# Mutating a nanobody against a Pectobacterium EexN family lipoprotein

Target, the EexN family lipoprotein: MKLIPILLLTLSLPVLAEETKDIDWYKQHDKERRALIEQCKKDQQLRITTECRTAMAVEAEIVALGK

Starting nanobody, numbered sequentially along the chain: QVQLQESGGGLVQPGGSLRLSCIASGRPLSVDFMGWFRQVPGKERTFVSGIDIDDGPTYYVNSVKGRFTISRDRAKNTVYLQMNSLKPEDTAVYYCAAVSLAQKRVYWGQGTQVTVSS

Here is the predicted structure of the unmutated complex.
């Protein structure tokens, strides 16, 4: 009887961690938010992006509430 | 100098609808956003919904998404908040706001009461 060794091949896929910048992120990162907004005001194509629109909406809330 | 005038508040049963209006006059060119905030007595004023002045996207807090719709009429210089499927927790004074990001200024209306009660 010939024993055939079974090679257990484990494939580990890399977990891709992506940094997301949502409303809560921009509420906690004033410098980054304000810097992006200054760029958004200067570039109309950038202004329509999700990043700019989110940052501007957060800034408007913060300005209105006095934070 | 910007002046905001709200209207459309009232008493409504749960599941009912109201439409708030905010007429802006004397608005400076630097206003970037208009929106609605609300305040329950003894609590801080909180954001509800907003709209980019340049026909941009609309914004909503999660608790009102799918129930509230913000819109504007450029010709009348008016912003609306259509409130559907109203709940008792929507009871508050609703304030219109105009925000200048460049000047870091906010202009408030006087507020309109919304009461949702059976």
């Amino acid at each position: 009887m010939k024993l055939i060794p079974i090679l257990l091949l484990t494939l580990s896929l890399p977990v891709l961690a992506e940094e997301t910048k949502d409303i809560d992120w921009y509420k906690q990162h004033d410098k980054e938010r304000r810097a992006l907004i200054e760029q958004c005001k200067k570039d109309q194509q950038l202004r329509i992006t999700t990043e700019c629109r989110t940052a501007m909406a957060v800034e408007a809330e913060i300005v209105a509430l006095g934070k | 100098q910007v002046q905001l005038q709200e209207s459309g508040g009232g008493l409504v049963q749960p599941g009912g609808s109201l439409r708030l209006s905010c007429i802006a006059s004397g608005r400076p060119l630097s206003v970037d956003f208009m929106g609605w905030f609300r305040q329950v007595p003894g609590k801080e004023r909180t954001f509800v919904s907003g709209i980019d002045i340049d026909d941009g996207p609309t914004y909503y807090v999660n608790s009102v998404k799918g129930r509230f719709t913000i819109s504007r009429d450029r010709a009348k210089n008016t912003v609306y908040l259509q409130m559907n499927s109203l709940k008792p927790e929507d009871t508050a004074v609703y304030y219109c706001a105009a925000v200048s990001l460049a000047q870091k200024r906010v202009y408030w209306g006087q507020g309109t009461q919304v009461t949702v009660s059976s």

All structures and changes in binding came from computation, not measurement.

## Trial 1: p.Pro57Asp

The binder's CDR2 residue Pro57 packed against target Arg53. Relative to the starting template, p.Pro57Asp weakened the predicted interaction. Aspartate kept that contact and added a salt bridge to Arg53, which perhaps could not compensate for losing proline's rigid, nonpolar ring.

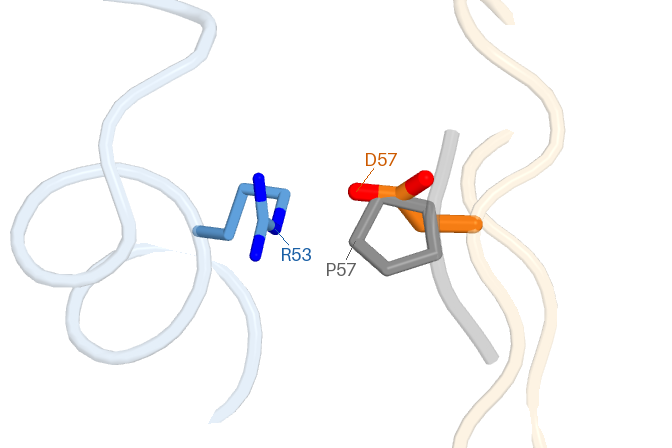
Binder p.Pro57Asp beside target Arg53, with the old side chain gray, the new one orange and target residues blue. Dashes in these pictures mark polar contacts in a single prediction; the text counts only contacts that most of the models share.

## Trial 2: p.Tyr59Ile and p.Leu101Lys

Binder Tyr59, in CDR2, lay against target Arg53 and Ala57 and hydrogen-bonded to the Arg53 backbone. Binder Leu101, in CDR3, touched target Met56, Glu59 and Ala60. Following both mutations, the modelled complex was far less stable. No reliable pose emerged, and neither mutation could be blamed individually.

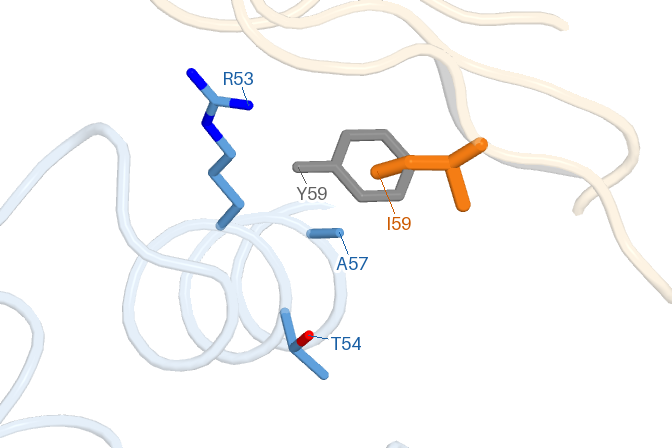
Binder p.Tyr59Ile, laid onto the template's pose, with target Arg53, Thr54 and Ala57.

## Trial 3: p.Tyr59Glu

An acid replaced the binder ring that covered target Arg53 and Ala57. The variant was predicted to lose affinity. Glu59 touched target Thr54 and Ala57 but left Arg53. Binder Phe47 and Trp108 picked up target Ile23 and Leu65, respectively, apparently too little to replace the aromatic packing.

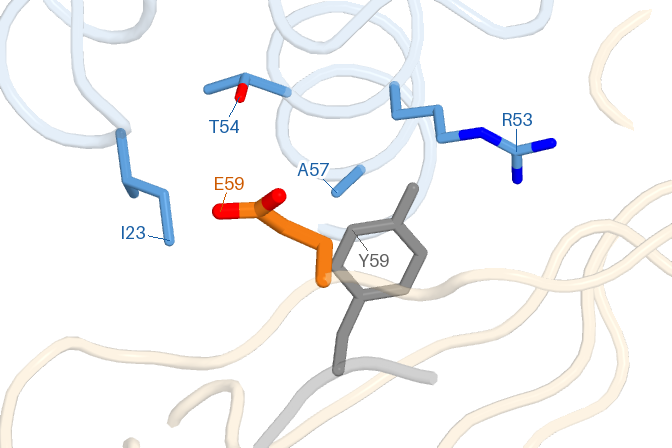
Binder p.Tyr59Glu with target Ile23, Arg53, Thr54 and Ala57.

## Trial 4: p.Tyr59Asp

The same tyrosine, resting on target Arg53 and Ala57, became a shorter acid. Carrying p.Tyr59Asp, the nanobody was a weaker predicted binder. Asp59 made no lasting contact, probably lacking the ring's reach and surface. A new salt bridge from binder Glu44 to target Lys67 did not rescue it.

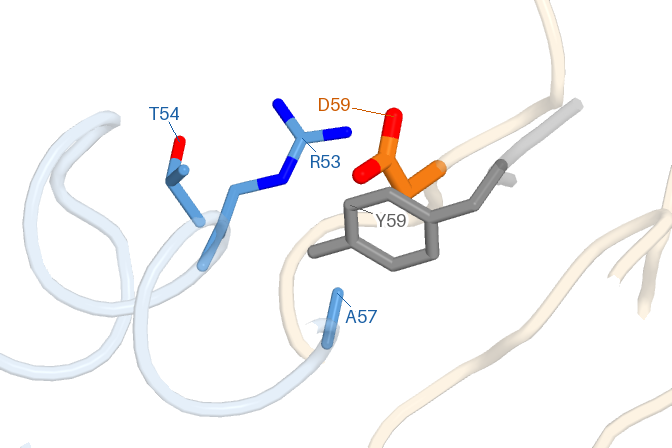
Binder p.Tyr59Asp with target Arg53, Thr54 and Ala57.

## Trial 5: p.Phe33Ser

Binder Phe33, in CDR1, covered target Ala57 and Ala60. With serine in place, computed binding was weaker than the template's. Ser33 only grazed Ala60, and binder Tyr59 lost its packing on target Arg53, although binder Asp32 paired with target Arg47. The small alanines likely needed a bulky partner to bury them.

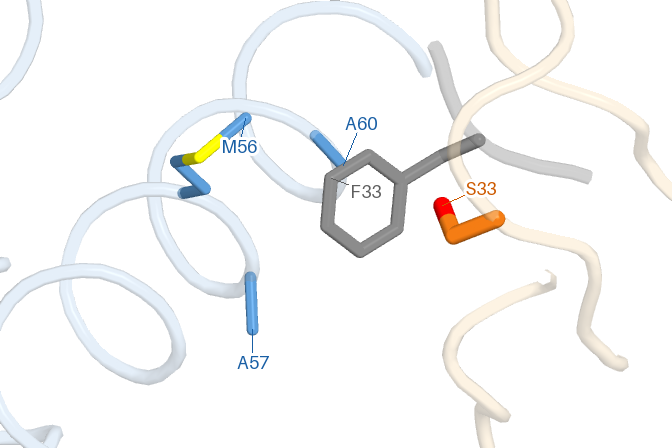
Binder p.Phe33Ser with target Met56, Ala57 and Ala60.

## Trial 6: p.Leu101Tyr

Binder Leu101 sat against target Met56, Glu59 and Ala60. Relative to the template, p.Leu101Tyr made the predicted interaction weaker. The pose was too uncertain to assign contacts, though a hydroxyl may have been costly to bury on this partly nonpolar patch.

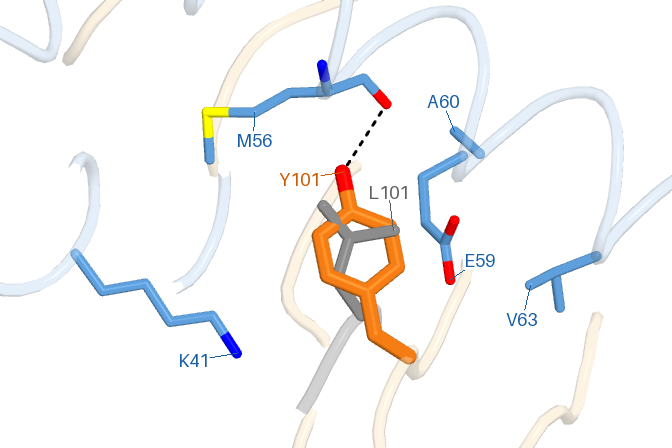
Binder p.Leu101Tyr with target Lys41, Met56, Glu59, Ala60 and Val63.

## Trial 7: p.Pro57Ile and p.Arg105Tyr

Binder Pro57 rested on target Arg53, while Arg105, in CDR3, brushed target Val63. Following these mutations, the modelled complex was about equally stable, and the template was kept. Ile57 packed on target Arg47 and Ile48, and Tyr105 still only brushed Val63. Gains elsewhere, including a salt bridge from binder Asp55 to target Arg47, seemingly balanced losses such as binder Tyr59's hydrogen bond.

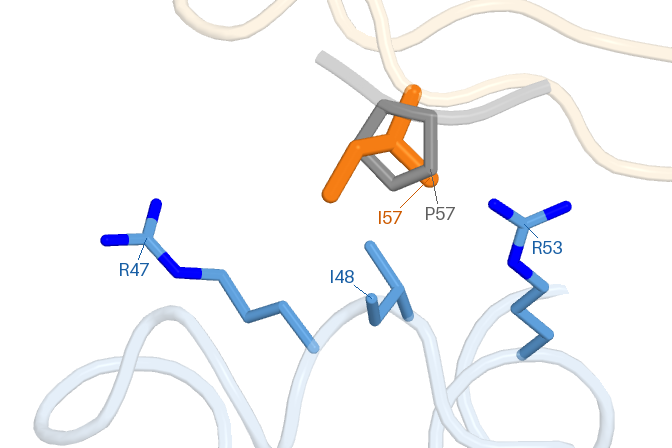
Binder p.Pro57Ile, with the template laid onto the new pose, beside target Arg47, Ile48 and Arg53.

## Trial 8: p.Leu101Phe

The binder leucine touching target Met56, Glu59 and Ala60 became phenylalanine. The variant was predicted to gain affinity and became the template. Phe101 kept those contacts and reached target Ile37, suggesting that a larger ring without a hydroxyl filled the patch better. Binder Asp32 formed a salt bridge with target Lys41, and binder Asp52 and Trp108 met target Met56 and Leu65, respectively. Binder Tyr59 lost its hydrogen bond, which thus appeared dispensable.

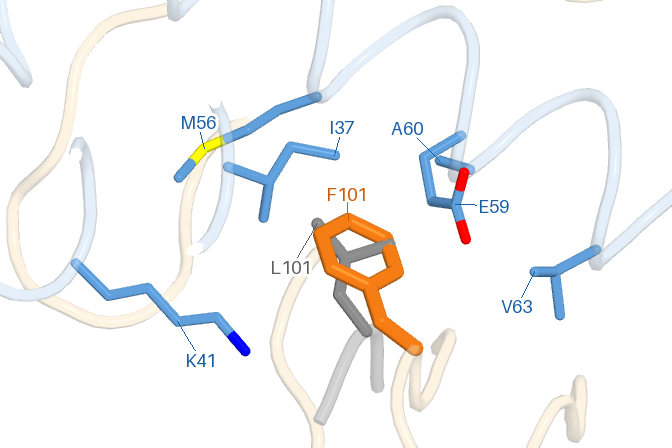
Binder p.Leu101Phe with target Ile37, Lys41, Met56, Glu59, Ala60 and Val63.

## Trial 9: p.Lys104Leu

Binder Lys104, in CDR3, had been modelled near the like charge of target Arg34. Carrying p.Lys104Leu, the nanobody was expected to bind much like the template, which stayed. Leucine removed the charge but made only glancing contact with target Val63, so any repulsion had probably been mild.

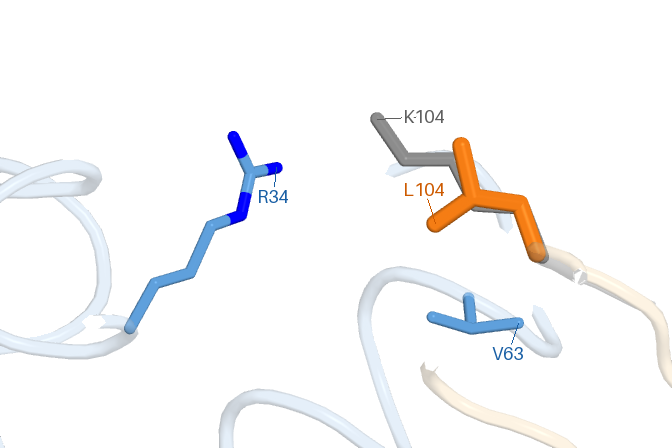
Binder p.Lys104Leu with target Arg34 and Val63.

## Trial 10: p.Pro57Ser

In this template, binder Pro57 packed against target Arg47, Ile48 and Arg53. With serine in place, predicted binding was weaker. Ser57 held no steady contact, and binder Phe33, Asp52 and Phe101 each lost some packing, although binder Asp55 paired with target Arg47. As with aspartate, a polar residue seemed a poor substitute for nonpolar surface here.

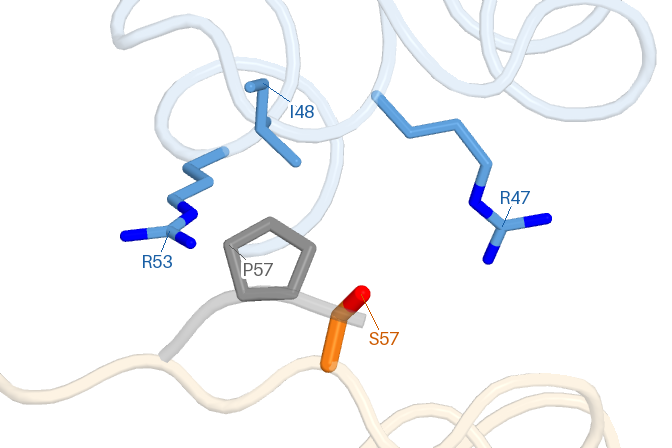
Binder p.Pro57Ser with target Arg47, Ile48 and Arg53.

## Trial 11: p.Arg105Lys

Binder Arg105 only skimmed target Val63. Relative to the template, p.Arg105Lys made the computed interaction neither stronger nor weaker, and was not kept. Lysine skimmed the same residue, consistent with a peripheral position.

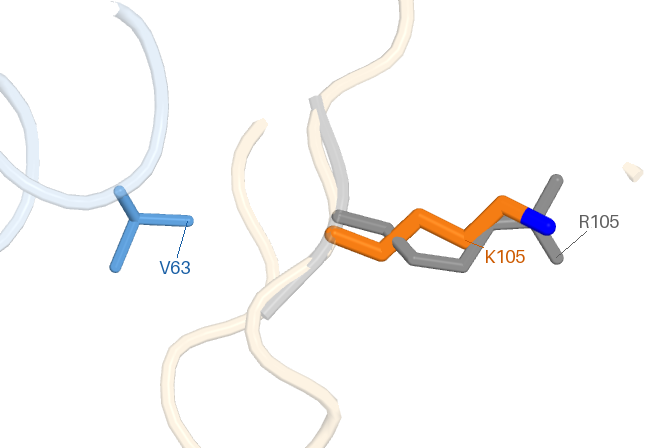
Binder p.Arg105Lys with target Val63.

## Trial 12: p.Gly56Asp

Binder Gly56, in CDR2, had no persistent target contact. Following p.Gly56Asp, the modelled complex was more stable, and this variant became the template. Asp56 made no such contact either, but binder Asp54 now packed on target Arg47, and binder Asp55 on target Gln44. The benefit was presumably indirect, perhaps from a less flexible loop.

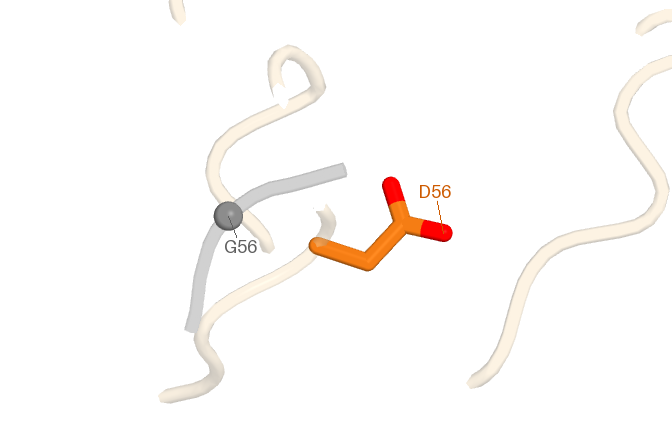
Binder p.Gly56Asp, with no target residue close enough to draw.

## Trial 13: p.Phe33Tyr and p.Thr58Ala

Binder Phe33 now covered target Met56, Ala57 and Ala60, and Thr58, in CDR2, made a backbone hydrogen bond with target Arg53. The variant was predicted to keep the template's affinity and was not adopted. Tyr33 preserved the ring's contacts, Ala58 hardly reached Arg53, and binder Asp55 left target Gln44. The mutations could have been individually neutral or mutually offsetting.

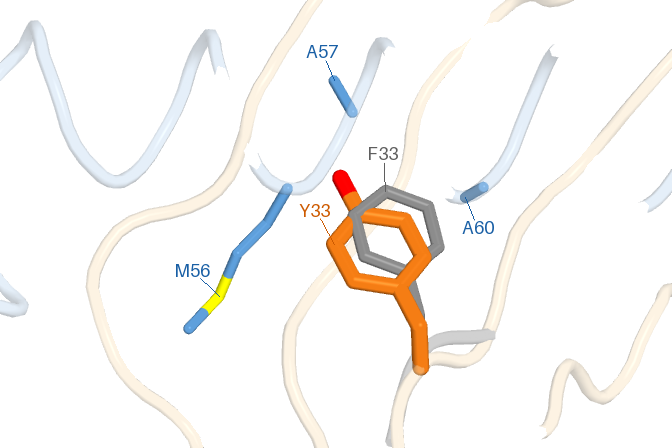
Binder p.Phe33Tyr with target Met56, Ala57 and Ala60.

## Trial 14: p.Phe33Tyr and p.Lys104Arg

Binder Phe33 lay on target Met56, Ala57 and Ala60, while Lys104 at this stage just grazed target Val63. Carrying both mutations, the nanobody was a stronger predicted binder and became the template. Tyr33 again preserved the packing. Arg104 formed a salt bridge with target Glu59, despite lying near the positive target Arg33 and Arg34. That bridge was a plausible contributor, but neither mutation was tested alone.

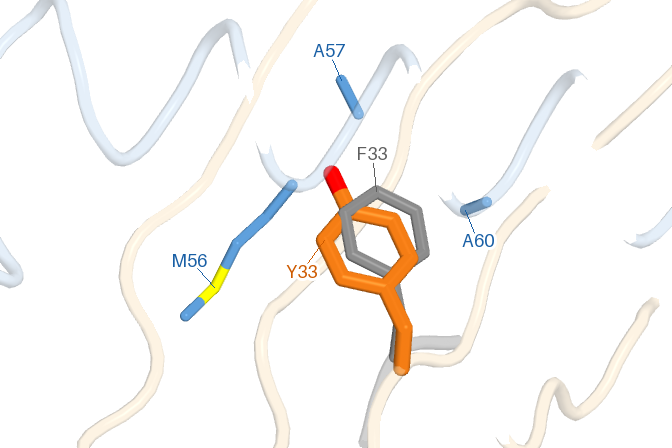
Binder p.Phe33Tyr with target Met56, Ala57 and Ala60.

## Trial 15: p.Ala102Asp

Binder Ala102, in CDR3, made no consistent target contact. With aspartate in place, computed binding was about the same, and the template stood. Asp102 approached the like charge of target Glu38, a repulsion that water may have screened.

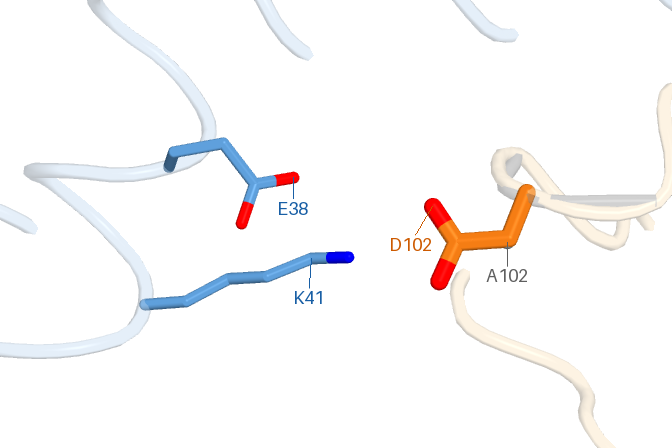
Binder p.Ala102Asp with target Glu38 and Lys41.

## Trial 16: p.Asp54Glu

Binder Asp54, in CDR2, packed against target Arg47 and formed a salt bridge with it. Relative to the template, p.Asp54Glu left the predicted interaction essentially unchanged and was not retained. Glu54 kept the packing but lost the bridge, possibly at little cost because binder Asp52 also paired with Arg47.

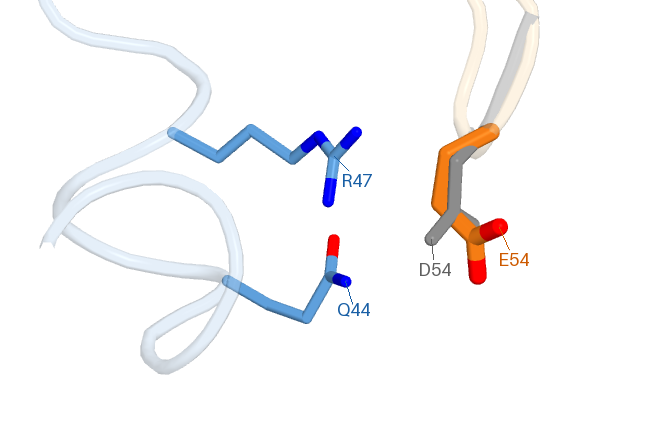
Binder p.Asp54Glu with target Gln44 and Arg47.

## Trial 17: p.Val99Ala

Binder Val99, in CDR3, touched target Ala60 and Val63. Following p.Val99Ala, the modelled complex was about as stable, and the template remained. Ala99 only brushed Val63, suggesting that valine's packing had contributed little.

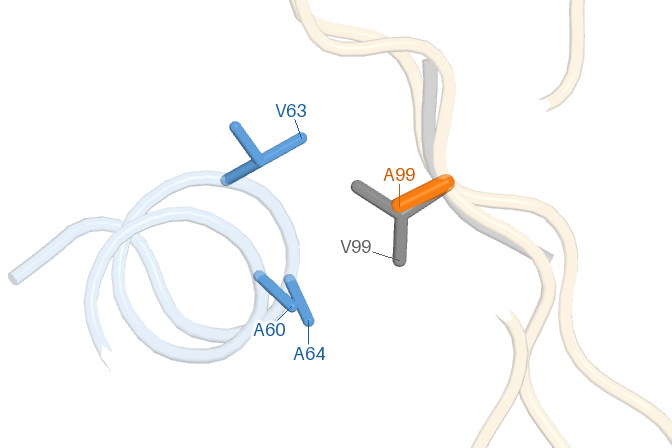
Binder p.Val99Ala with target Ala60, Val63 and Ala64.

## The final design

The best design came from trial 14 and carried p.Phe33Tyr, p.Gly56Asp, p.Leu101Phe and p.Lys104Arg. It was predicted to bind far better than the starting nanobody, with a confidently modelled interface.

Final sequence: QVQLQESGGGLVQPGGSLRLSCIASGRPLSVDYMGWFRQVPGKERTFVSGIDIDDDPTYYVNSVKGRFTISRDRAKNTVYLQMNSLKPEDTAVYYCAAVSFAQRRVYWGQGTQVTVSS

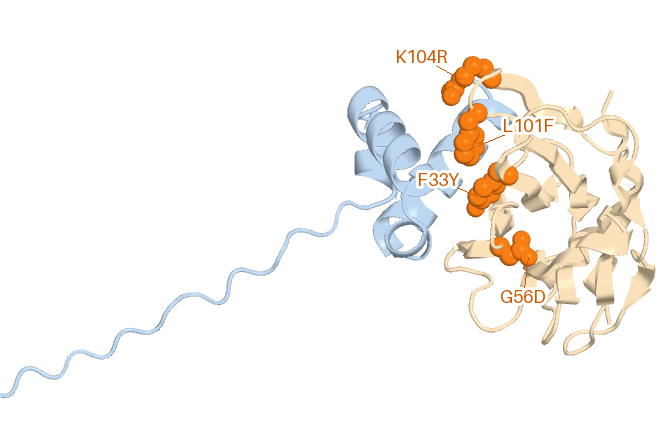
The final complex, with the target pale blue, the binder pale orange and side chains that differ from the start as orange spheres.

## What the predictions favored

The predictions favored aromatic rings over the target's helical surface from Arg53 to Ala60: phenylalanine or tyrosine at binder position 33, tyrosine at 59, and phenylalanine at 101, where it also reached target Ile37. Binder position 57 suited proline, and perhaps isoleucine, near target Arg47 and Arg53. The binder's framework residues Phe37, Phe47 and Trp108 together covered target Glu61, Ala64 and Leu65, though they were never varied.

Around this core, binder Asp32 paired with target Lys41, binder Asp52 and Asp54 with target Arg47, and binder Arg104 with target Glu59. Aspartate at binder position 56 was favored without a direct contact, while positions 54, 99, 102 and 105 tolerated the substitutions tried.

The predictions argued against serine at binder position 33, serine or aspartate at 57, acids at 59, tyrosine at 101, and the combination of Ile59 with Lys101. New salt bridges did not make up for losing an aromatic ring or the proline.